Researcher: The target is a CRM domain-containing protein from Gammaproteobacteria, and the binder is an antibody Fv.

Target sequence: MAISNEQRKAYRAIGHQLNPIVTIASNGLTEGVIEELNRALDDHELIKIKVSVGDRELKKEVIAEVLKISKAELVQQIGNTALLIRRNPKAKPNLSNLKRL

Starting design: VH: QVQLVQSGAEVKKPGSSVKVSCKASGGKLKYYTISWVRQAPGQGLEWMGGIFPYLDETNYAQKFQGRVTITADESTSTAYMELSSLRSEDTAVYYCARSNGVIVFAGPFDVWGQGTMVTVSS VL: QSVLTQPPSVSGAPGQRVTISCTGGNSNKLFRYLVHWYQQLPGAAPKLLIYGNKKPSSGVPDRFSGSQSGTSASLAITGLQADDEADYYCQSGDLKSKRRFFGGGTQLTVL

Co-folded model of the target and the binder:
Amino acid sequence: MAISNEQRKAYRAIGHQLNPIVTIASNGLTEGVIEELNRALDDHELIKIKVSVGDRELKKEVIAEVLKISKAELVQQIGNTALLIRRNPKAKPNLSNLKRL
Amino acid sequence: QVQLVQSGAEVKKPGSSVKVSCKASGGKLKYYTISWVRQAPGQGLEWMGGIFPYLDETNYAQKFQGRVTITADESTSTAYMELSSLRSEDTAVYYCARSNGVIVFAGPFDVWGQGTMVTVSS
Amino acid sequence: QSVLTQPPSVSGAPGQRVTISCTGGNSNKLFRYLVHWYQQLPGAAPKLLIYGNKKPSSGVPDRFSGSQSGTSASLAITGLQADDEADYYCQSGDLKSKRRFFGGGTQLTVL
Repeated sequence: MAISNEQRKAYRAIGHQLNPIVTIASNGLTEGVIEELNRALDDHELIKIKVSVGDRELKKEVIAEVLKISKAELVQQIGNTALLIRRNPKAKPNLSNLKRL
Repeated sequence: QVQLVQSGAEVKKPGSSVKVSCKASGGKLKYYTISWVRQAPGQGLEWMGGIFPYLDETNYAQKFQGRVTITADESTSTAYMELSSLRSEDTAVYYCARSNGVIVFAGPFDVWGQGTMVTVSS
Repeated sequence: QSVLTQPPSVSGAPGQRVTISCTGGNSNKLFRYLVHWYQQLPGAAPKLLIYGNKKPSSGVPDRFSGSQSGTSASLAITGLQADDEADYYCQSGDLKSKRRFFGGGTQLTVL
């Protein structure tokens, strides 16, 4: 289900507090990066990522691929950062950025 | 160690199709792209296309668009390349090669199959 | 038709240094990020030699090195040996169209 406008607003508010936890750079969207991304989403549900690829159109393509692979939704993109949401009913309250913040 | 093992040599008539297989042994293809690269006798390497099986994403070189179909079966760790409407100019060795991650990045081909000779003659 | 231009051949004596150039067209973005090099011995499949412009693949001796400047990349081979006689290919890609390109290949002869 797509997130509501009210949920999106709430997620952005929380996201301002977050530092990027996954970085995608010139080595690309490799197995290791994909696994790190999925673990971060499983644990924290709402995460910020950094996409440092040096080209605006490539950044868009990378973010699109991230969304396809992770099945996360894009909450916000500012510069080289993107805020992603993927809910996990089994996420621990002390790890989920939706519950601990 | 991951190895890519390809199907055997084929002799085909013009106008027919060929389907070459590429099986990964000793590893999985889940987050890897499989590309197909051909080499005509005495010529250089030519990238034909590739597949990222996890998303069923394919990309083809412009030259082969419409004649090549690349597929994968994750359950058997096998990729396939089918080239249709064969011509004598399609006589070549066909290699599969893998790269880590999605096609959107130009990662290296770190593992290569042994090659499959396809001869097109009447 | 190759987007990447390599000299058709180079030669050197044993112990010498040779370089193989790989020059791209107008796409500076392709060379800014990734150029890879492959060695193809006679009758064999290609083998990854150098990736990401300068990183050696597993088991590649230090006498093989890569570099990149502007729209040009280079493979250098020092201490040239008879076993280095092979074809060498550079490879890059257009990340936006998700297409890959090989150079035309360079035949290295050890004299």

Where is the site?

Modeller: It spans two helical stretches, Glu31 to Asn38 and Glu57 to Ile69, and nearby loops, including Ser26 to Thr30. H: and L: mark heavy and light chain residues, numbered sequentially along each chain; target residues have no prefix. All structures and binding effects here are computed, not observed.

Researcher: H:Leu55 rests on Lys68 and Ile69, H:Val104 on Glu65, and H:Phe105 on Gly28, Leu29 and Val62. What is the joint impact of H:Leu55Gln, H:Val104Thr and H:Phe105Leu?

Modeller: Predicted binding strength falls sharply. The glutamine keeps both contacts, but the threonine has no steady partner and the leucine only grazes the target. Lost packing may be responsible, though no swap is isolated.

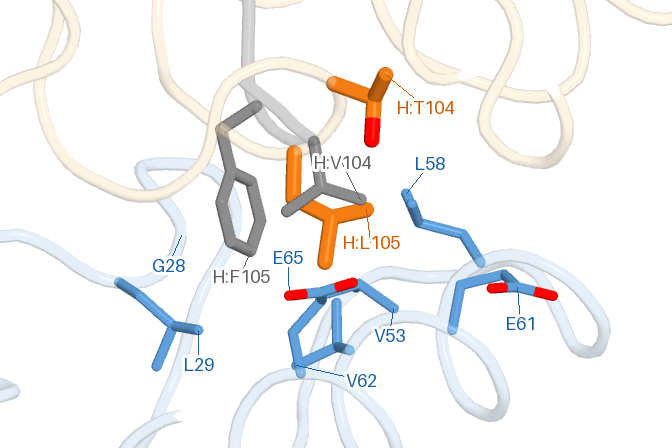
H:Phe105Leu and H:Val104Thr near Leu29, Val62 and Glu65, with old side chains gray, new ones orange and target residues blue. Dashes in these pictures mark polar contacts in a single prediction; some don't hold up in repeat predictions, and the text doesn't count them.

Researcher: What affinity change is expected from H:Leu55Arg alone, beside Lys68 and Ile69?

Modeller: A large predicted decrease, with no reliable pose. A positive charge next to Lys68 is a plausible cause.

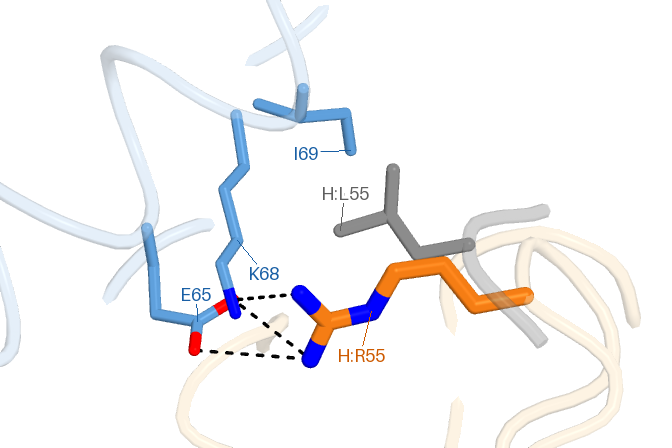
H:Leu55Arg with Glu65, Lys68 and Ile69.

Researcher: H:Tyr32 lies against Glu31 and hydrogen-bonds to it. Does H:Tyr32Lys reduce affinity?

Modeller: No, predicted affinity stays about level. A salt bridge to Glu31 replaces the ring's contacts, apparently an even trade here. The swap is not kept.

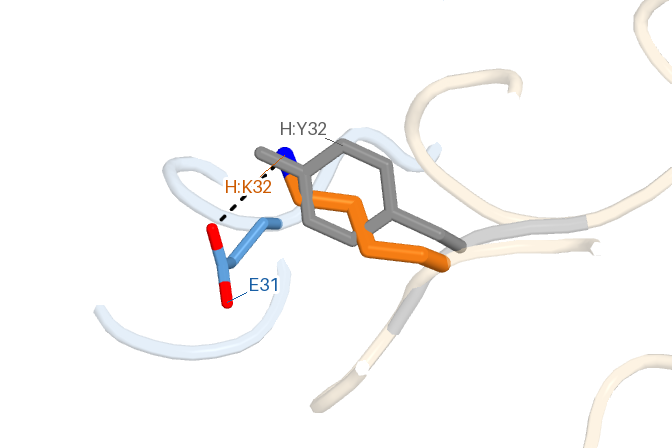
H:Tyr32Lys with Glu31.

Researcher: H:Tyr31 packs against Glu31 and Ile34. Is the H:Tyr31Arg variant worse than the best design so far?

Modeller: Yes, far worse in the prediction. Arginine touches the same residues, so the contacts don't explain it.

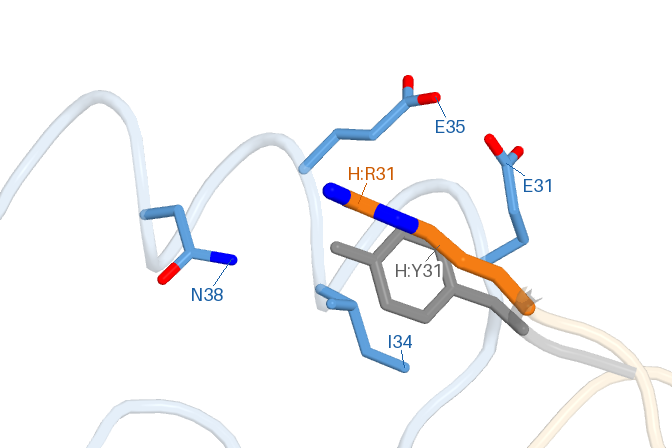
H:Tyr31Arg with Glu31, Ile34 and Asn38.

Researcher: H:Val102 touches Leu29, and their backbones share a hydrogen bond. H:Val102Ile: gain, loss or wash?

Modeller: A predicted loss. The pose shifts, isoleucine lands on Asn27 and Gly28 without that bond, and H:Phe105 loses its packing. Space here seems tight.

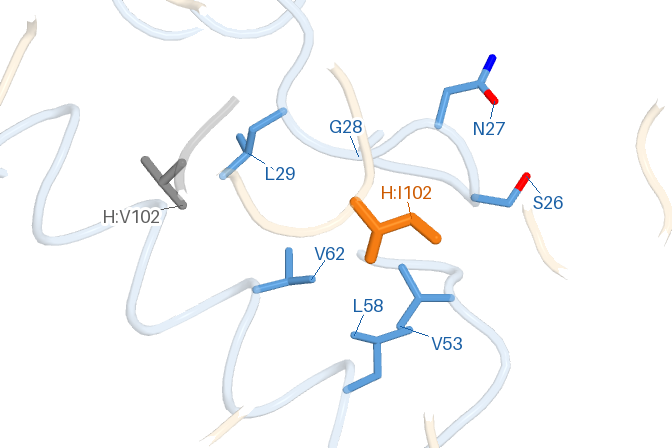
H:Val102Ile near Asn27, Gly28 and Leu29, with the old binder overlaid on the new pose.

Researcher: How does H:Phe105Tyr affect binding, where the ring meets Gly28, Leu29 and Val62?

Modeller: Computed binding weakens. The binder moves, and tyrosine finds no lasting contact. Its hydroxyl probably suits this nonpolar patch poorly.

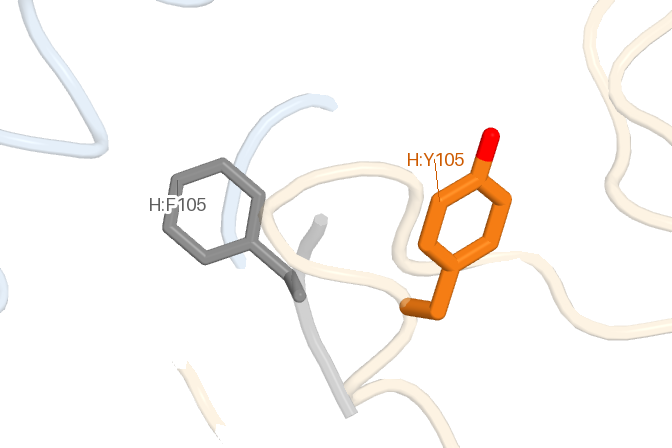
H:Phe105Tyr, with the old binder overlaid on the new pose.

Researcher: L:Leu95 sits against Leu58. What is expected from L:Leu95Gly?

Modeller: An increase in predicted affinity, making this the best design so far. Glycine merely brushes Glu61, but H:Phe105 gains Val53 and L:Leu34 gains Ser26. Removing bulk may let the neighbouring loops settle.

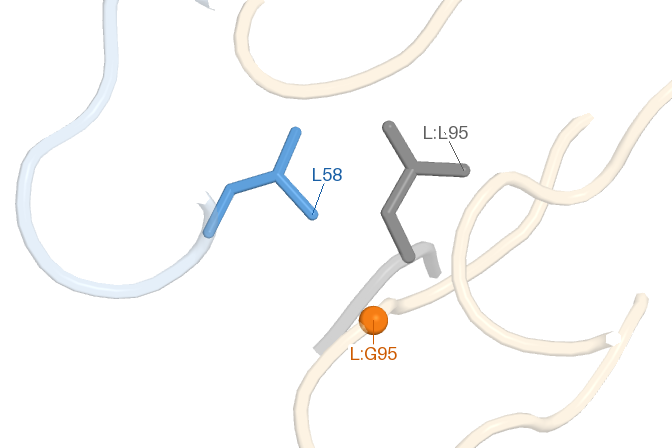
L:Leu95Gly with Leu58.

Researcher: That glycine hardly reaches Glu61. Does L:Gly95Val reduce affinity?

Modeller: Yes, predicted affinity drops, so glycine stays. Valine packs against Glu57, Leu58 and Glu61, but H:Val102 loses its backbone bond to Leu29. In this setting, that may outweigh the added packing.

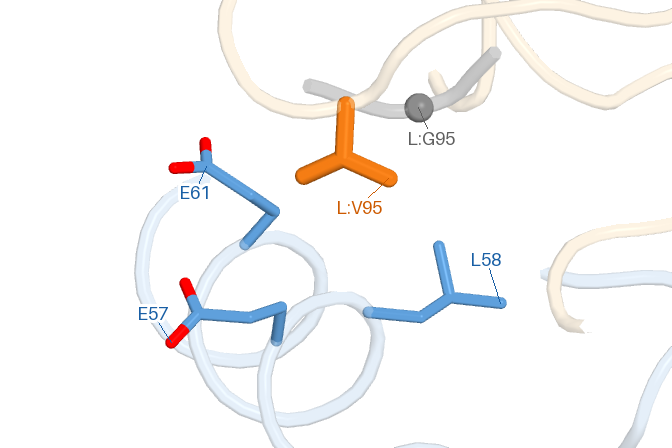
L:Gly95Val with Glu57, Leu58 and Glu61.

Researcher: H:Gly101 skims Leu29, Thr30 and Glu31. Is H:Gly101Asn worse than the best design so far?

Modeller: Yes, it is predicted to be much worse. Asparagine only grazes Leu29, and the hydrogen bonds from H:Asn100 and H:Val102 to the target backbone disappear. With these neighbours, a side chain seems to disturb the loop.

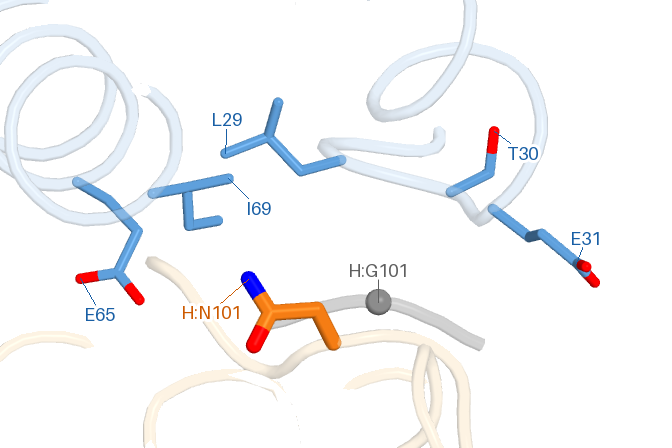
H:Gly101Asn with Leu29, Thr30 and Glu31.

Researcher: H:Phe105 covers Gly28, Leu29, Val53 and Val62, L:Leu34 touches Ser26, and L:Gly95 brushes Glu61. H:Phe105Tyr, L:Leu34Gln and L:Gly95Lys together: gain, loss or wash?

Modeller: A large predicted loss. In a shifted pose, tyrosine hydrogen-bonds to Glu61, lysine forms a salt bridge with it, and glutamine meets Leu58. H:Asn100 and H:Val102 lose their bonds to the backbone, and the new polar contacts apparently cannot compensate.

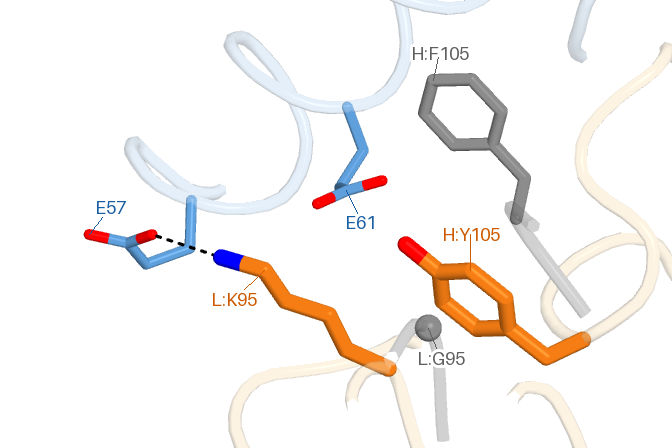
H:Phe105Tyr and L:Gly95Lys with Glu57 and Glu61, the old binder overlaid on the new pose.

Researcher: H:Phe52 touches Ile69, H:Glu57 pairs with Lys68 near the like-charged Glu65, and L:Lys96 touches Glu57. What is the impact of H:Phe52Val, H:Glu57His and L:Lys96Arg?

Modeller: Predicted binding weakens greatly, and no dependable pose emerges. Giving up a ring and a salt bridge could matter, but the swaps cannot be separated.

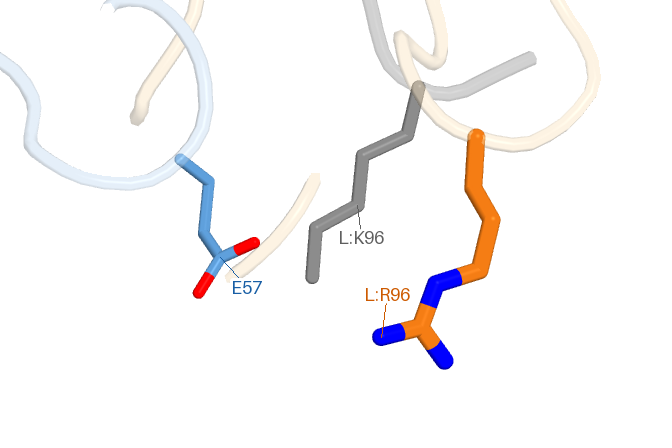
L:Lys96Arg with Glu57.

Researcher: Back at H:Val102, which touches and bonds to Leu29, what change is expected from H:Val102Ala?

Modeller: A predicted increase, and the swap is kept. Alanine preserves both Leu29 contacts and adds Glu65, while H:Val104 gains Val62, although L:Lys98 loses its salt bridge to Glu65. Together with the isoleucine result, this suggests a small side chain lets the backbones meet comfortably.

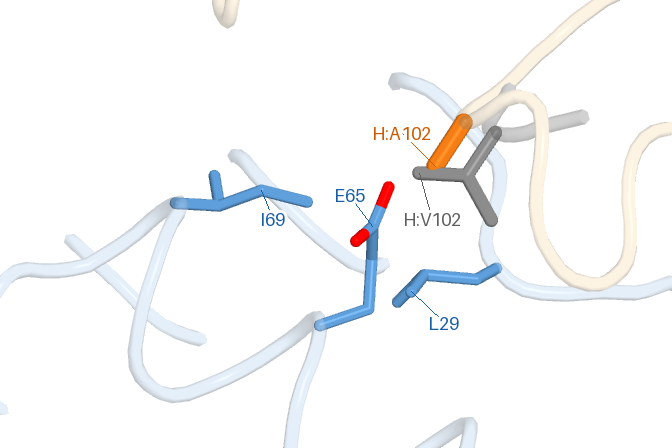
H:Val102Ala with Leu29, Glu65 and Ile69.

Researcher: H:Tyr32 still touches and hydrogen-bonds to Glu31. Does H:Tyr32Lys reduce affinity on this background?

Modeller: No, it raises predicted affinity and is carried forward. Lysine forms the same Glu31 salt bridge as before, so its contacts don't explain the difference. The intervening swaps may have changed its value.

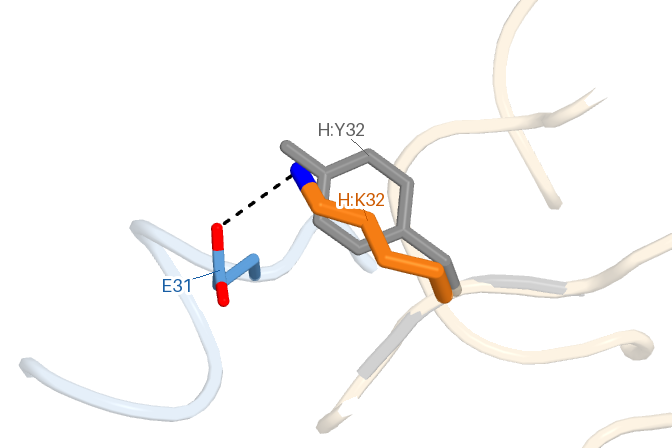
H:Tyr32Lys with Glu31.

Researcher: H:Gly101 lightly touches Leu29, Thr30 and Glu31, L:Lys29 skims Asp55 and Glu57, and L:Gly95 skims Leu58 and Glu61. Is combining H:Gly101Asn, L:Lys29Ile and L:Gly95Val worse than the best design so far?

Modeller: No, it is predicted to be better, and all three stay. Valine packs against Glu57, Leu58 and Glu61, asparagine brushes Asn27 to Leu29, and isoleucine has no steady contact. H:Tyr31 trades Glu35 and Asn38 for Ile69, H:Phe52 gains Glu65, and H:Ile103 gains Val62. Two of these swaps hurt singly before; perhaps H:Ala102 now leaves them room, but none can claim the credit.

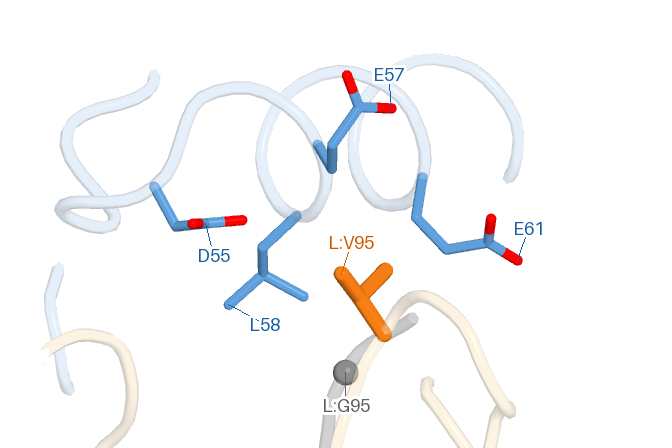
L:Gly95Val with Glu57, Leu58 and Glu61.

Researcher: H:Phe52 now lies on Glu65 and Ile69. H:Phe52Trp: gain, loss or wash?

Modeller: A large computed loss. Tryptophan has the same partners, leaving the cause unclear; its larger ring may fit poorly.

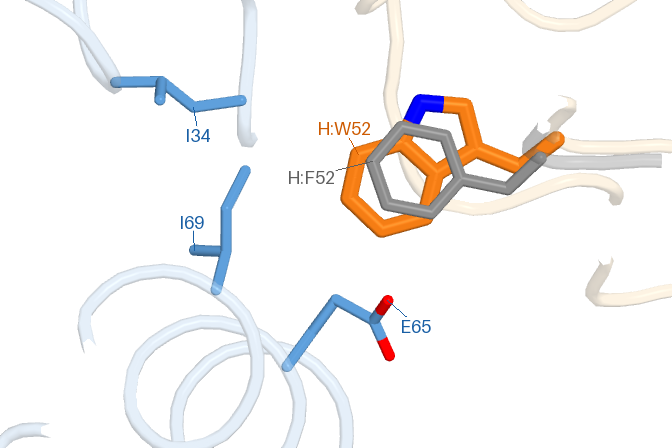
H:Phe52Trp with Ile34, Glu65 and Ile69.

Researcher: L:Val95 contacts Glu57, Leu58 and Glu61. How does L:Val95Gln affect binding?

Modeller: Predicted strength decreases. Glutamine retains only Leu58, while L:Tyr33 loses Asp55 and L:Leu34 loses Ser26. A longer, polar side chain probably sits less snugly.

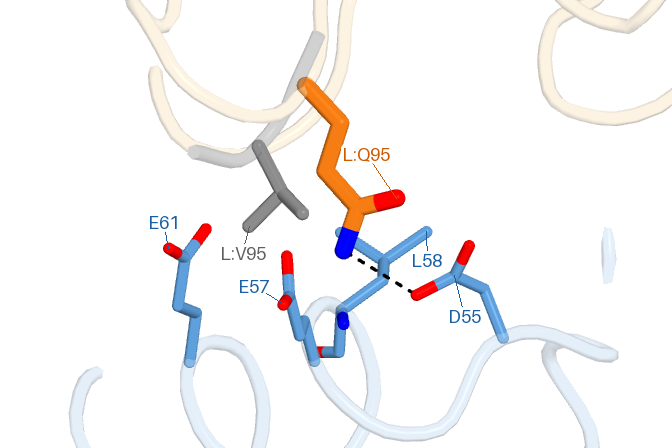
L:Val95Gln with Asp55, Glu57, Leu58 and Glu61.

Researcher: H:Tyr54 touches Ile69, H:Ile103 covers Glu61, Val62 and Glu65, and L:Val95 meets Glu57, Leu58 and Glu61. What is expected from H:Tyr54Val, H:Ile103Tyr and L:Val95Met?

Modeller: A steep fall in predicted affinity. The new valine has no steady contact, tyrosine meets Leu29 and Glu65, and methionine meets Leu58 and Val62. H:Phe52 loses Glu65 and H:Asn100 loses Thr30. Disrupted packing is plausible, with no single swap identifiable as the cause.

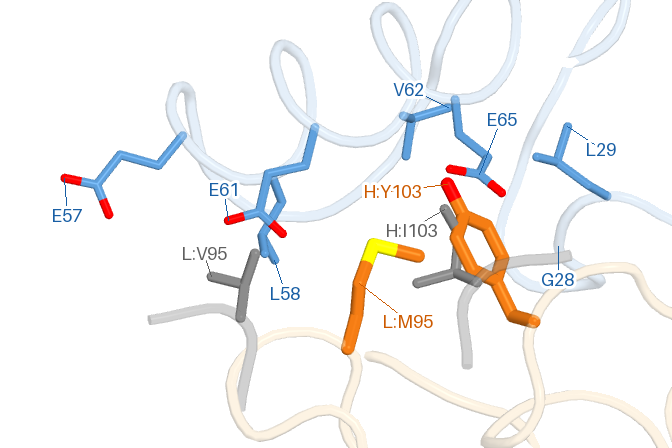
H:Ile103Tyr and L:Val95Met with Leu29, Leu58, Val62 and Glu65.

Researcher: Which design is best overall?

Modeller: The one carrying H:Tyr32Lys, H:Gly101Asn, H:Val102Ala, L:Lys29Ile and L:Leu95Val. It is predicted to bind far better than the start, with a confidently modelled interface.

Final design: VH: QVQLVQSGAEVKKPGSSVKVSCKASGGKLKYKTISWVRQAPGQGLEWMGGIFPYLDETNYAQKFQGRVTITADESTSTAYMELSSLRSEDTAVYYCARSNNAIVFAGPFDVWGQGTMVTVSS VL: QSVLTQPPSVSGAPGQRVTISCTGGNSNILFRYLVHWYQQLPGAAPKLLIYGNKKPSSGVPDRFSGSQSGTSASLAITGLQADDEADYYCQSGDVKSKRRFFGGGTQLTVL

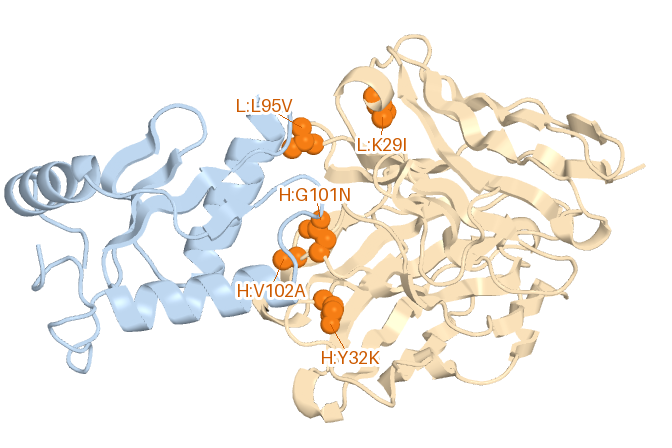
The final complex, target pale blue and binder pale orange, with side chains that differ from the start as orange spheres.

Researcher: What does this target want from a binder?

Modeller: The predictions favor close backbone contact with Leu29 and Glu31, through a small residue at H:102 and asparagine at H:100. They favor keeping H:Tyr31, H:Phe52 and H:Tyr54 around Ile69, H:Leu55 on Lys68, and nonpolar H:Ile103 and H:Phe105 along the helix bearing Glu61. L:95 prefers a compact residue, glycine or valine depending on its neighbours, and asparagine at H:101 is likewise conditional.

Complementary charges complete the modelled interface: H:Lys32 with Glu31, H:Glu57 with Lys68, L:Arg32 with Asp55, and L:Lys98 with Glu61. Of these binder residues, only H:Lys32 is supported by a single swap.

The predictions argue against arginine at H:31 or H:55, extra bulk at H:52 or H:102, tyrosine at H:105, and glutamine at L:95. They also discourage gaining side-chain contacts at the expense of the backbone bond to Leu29.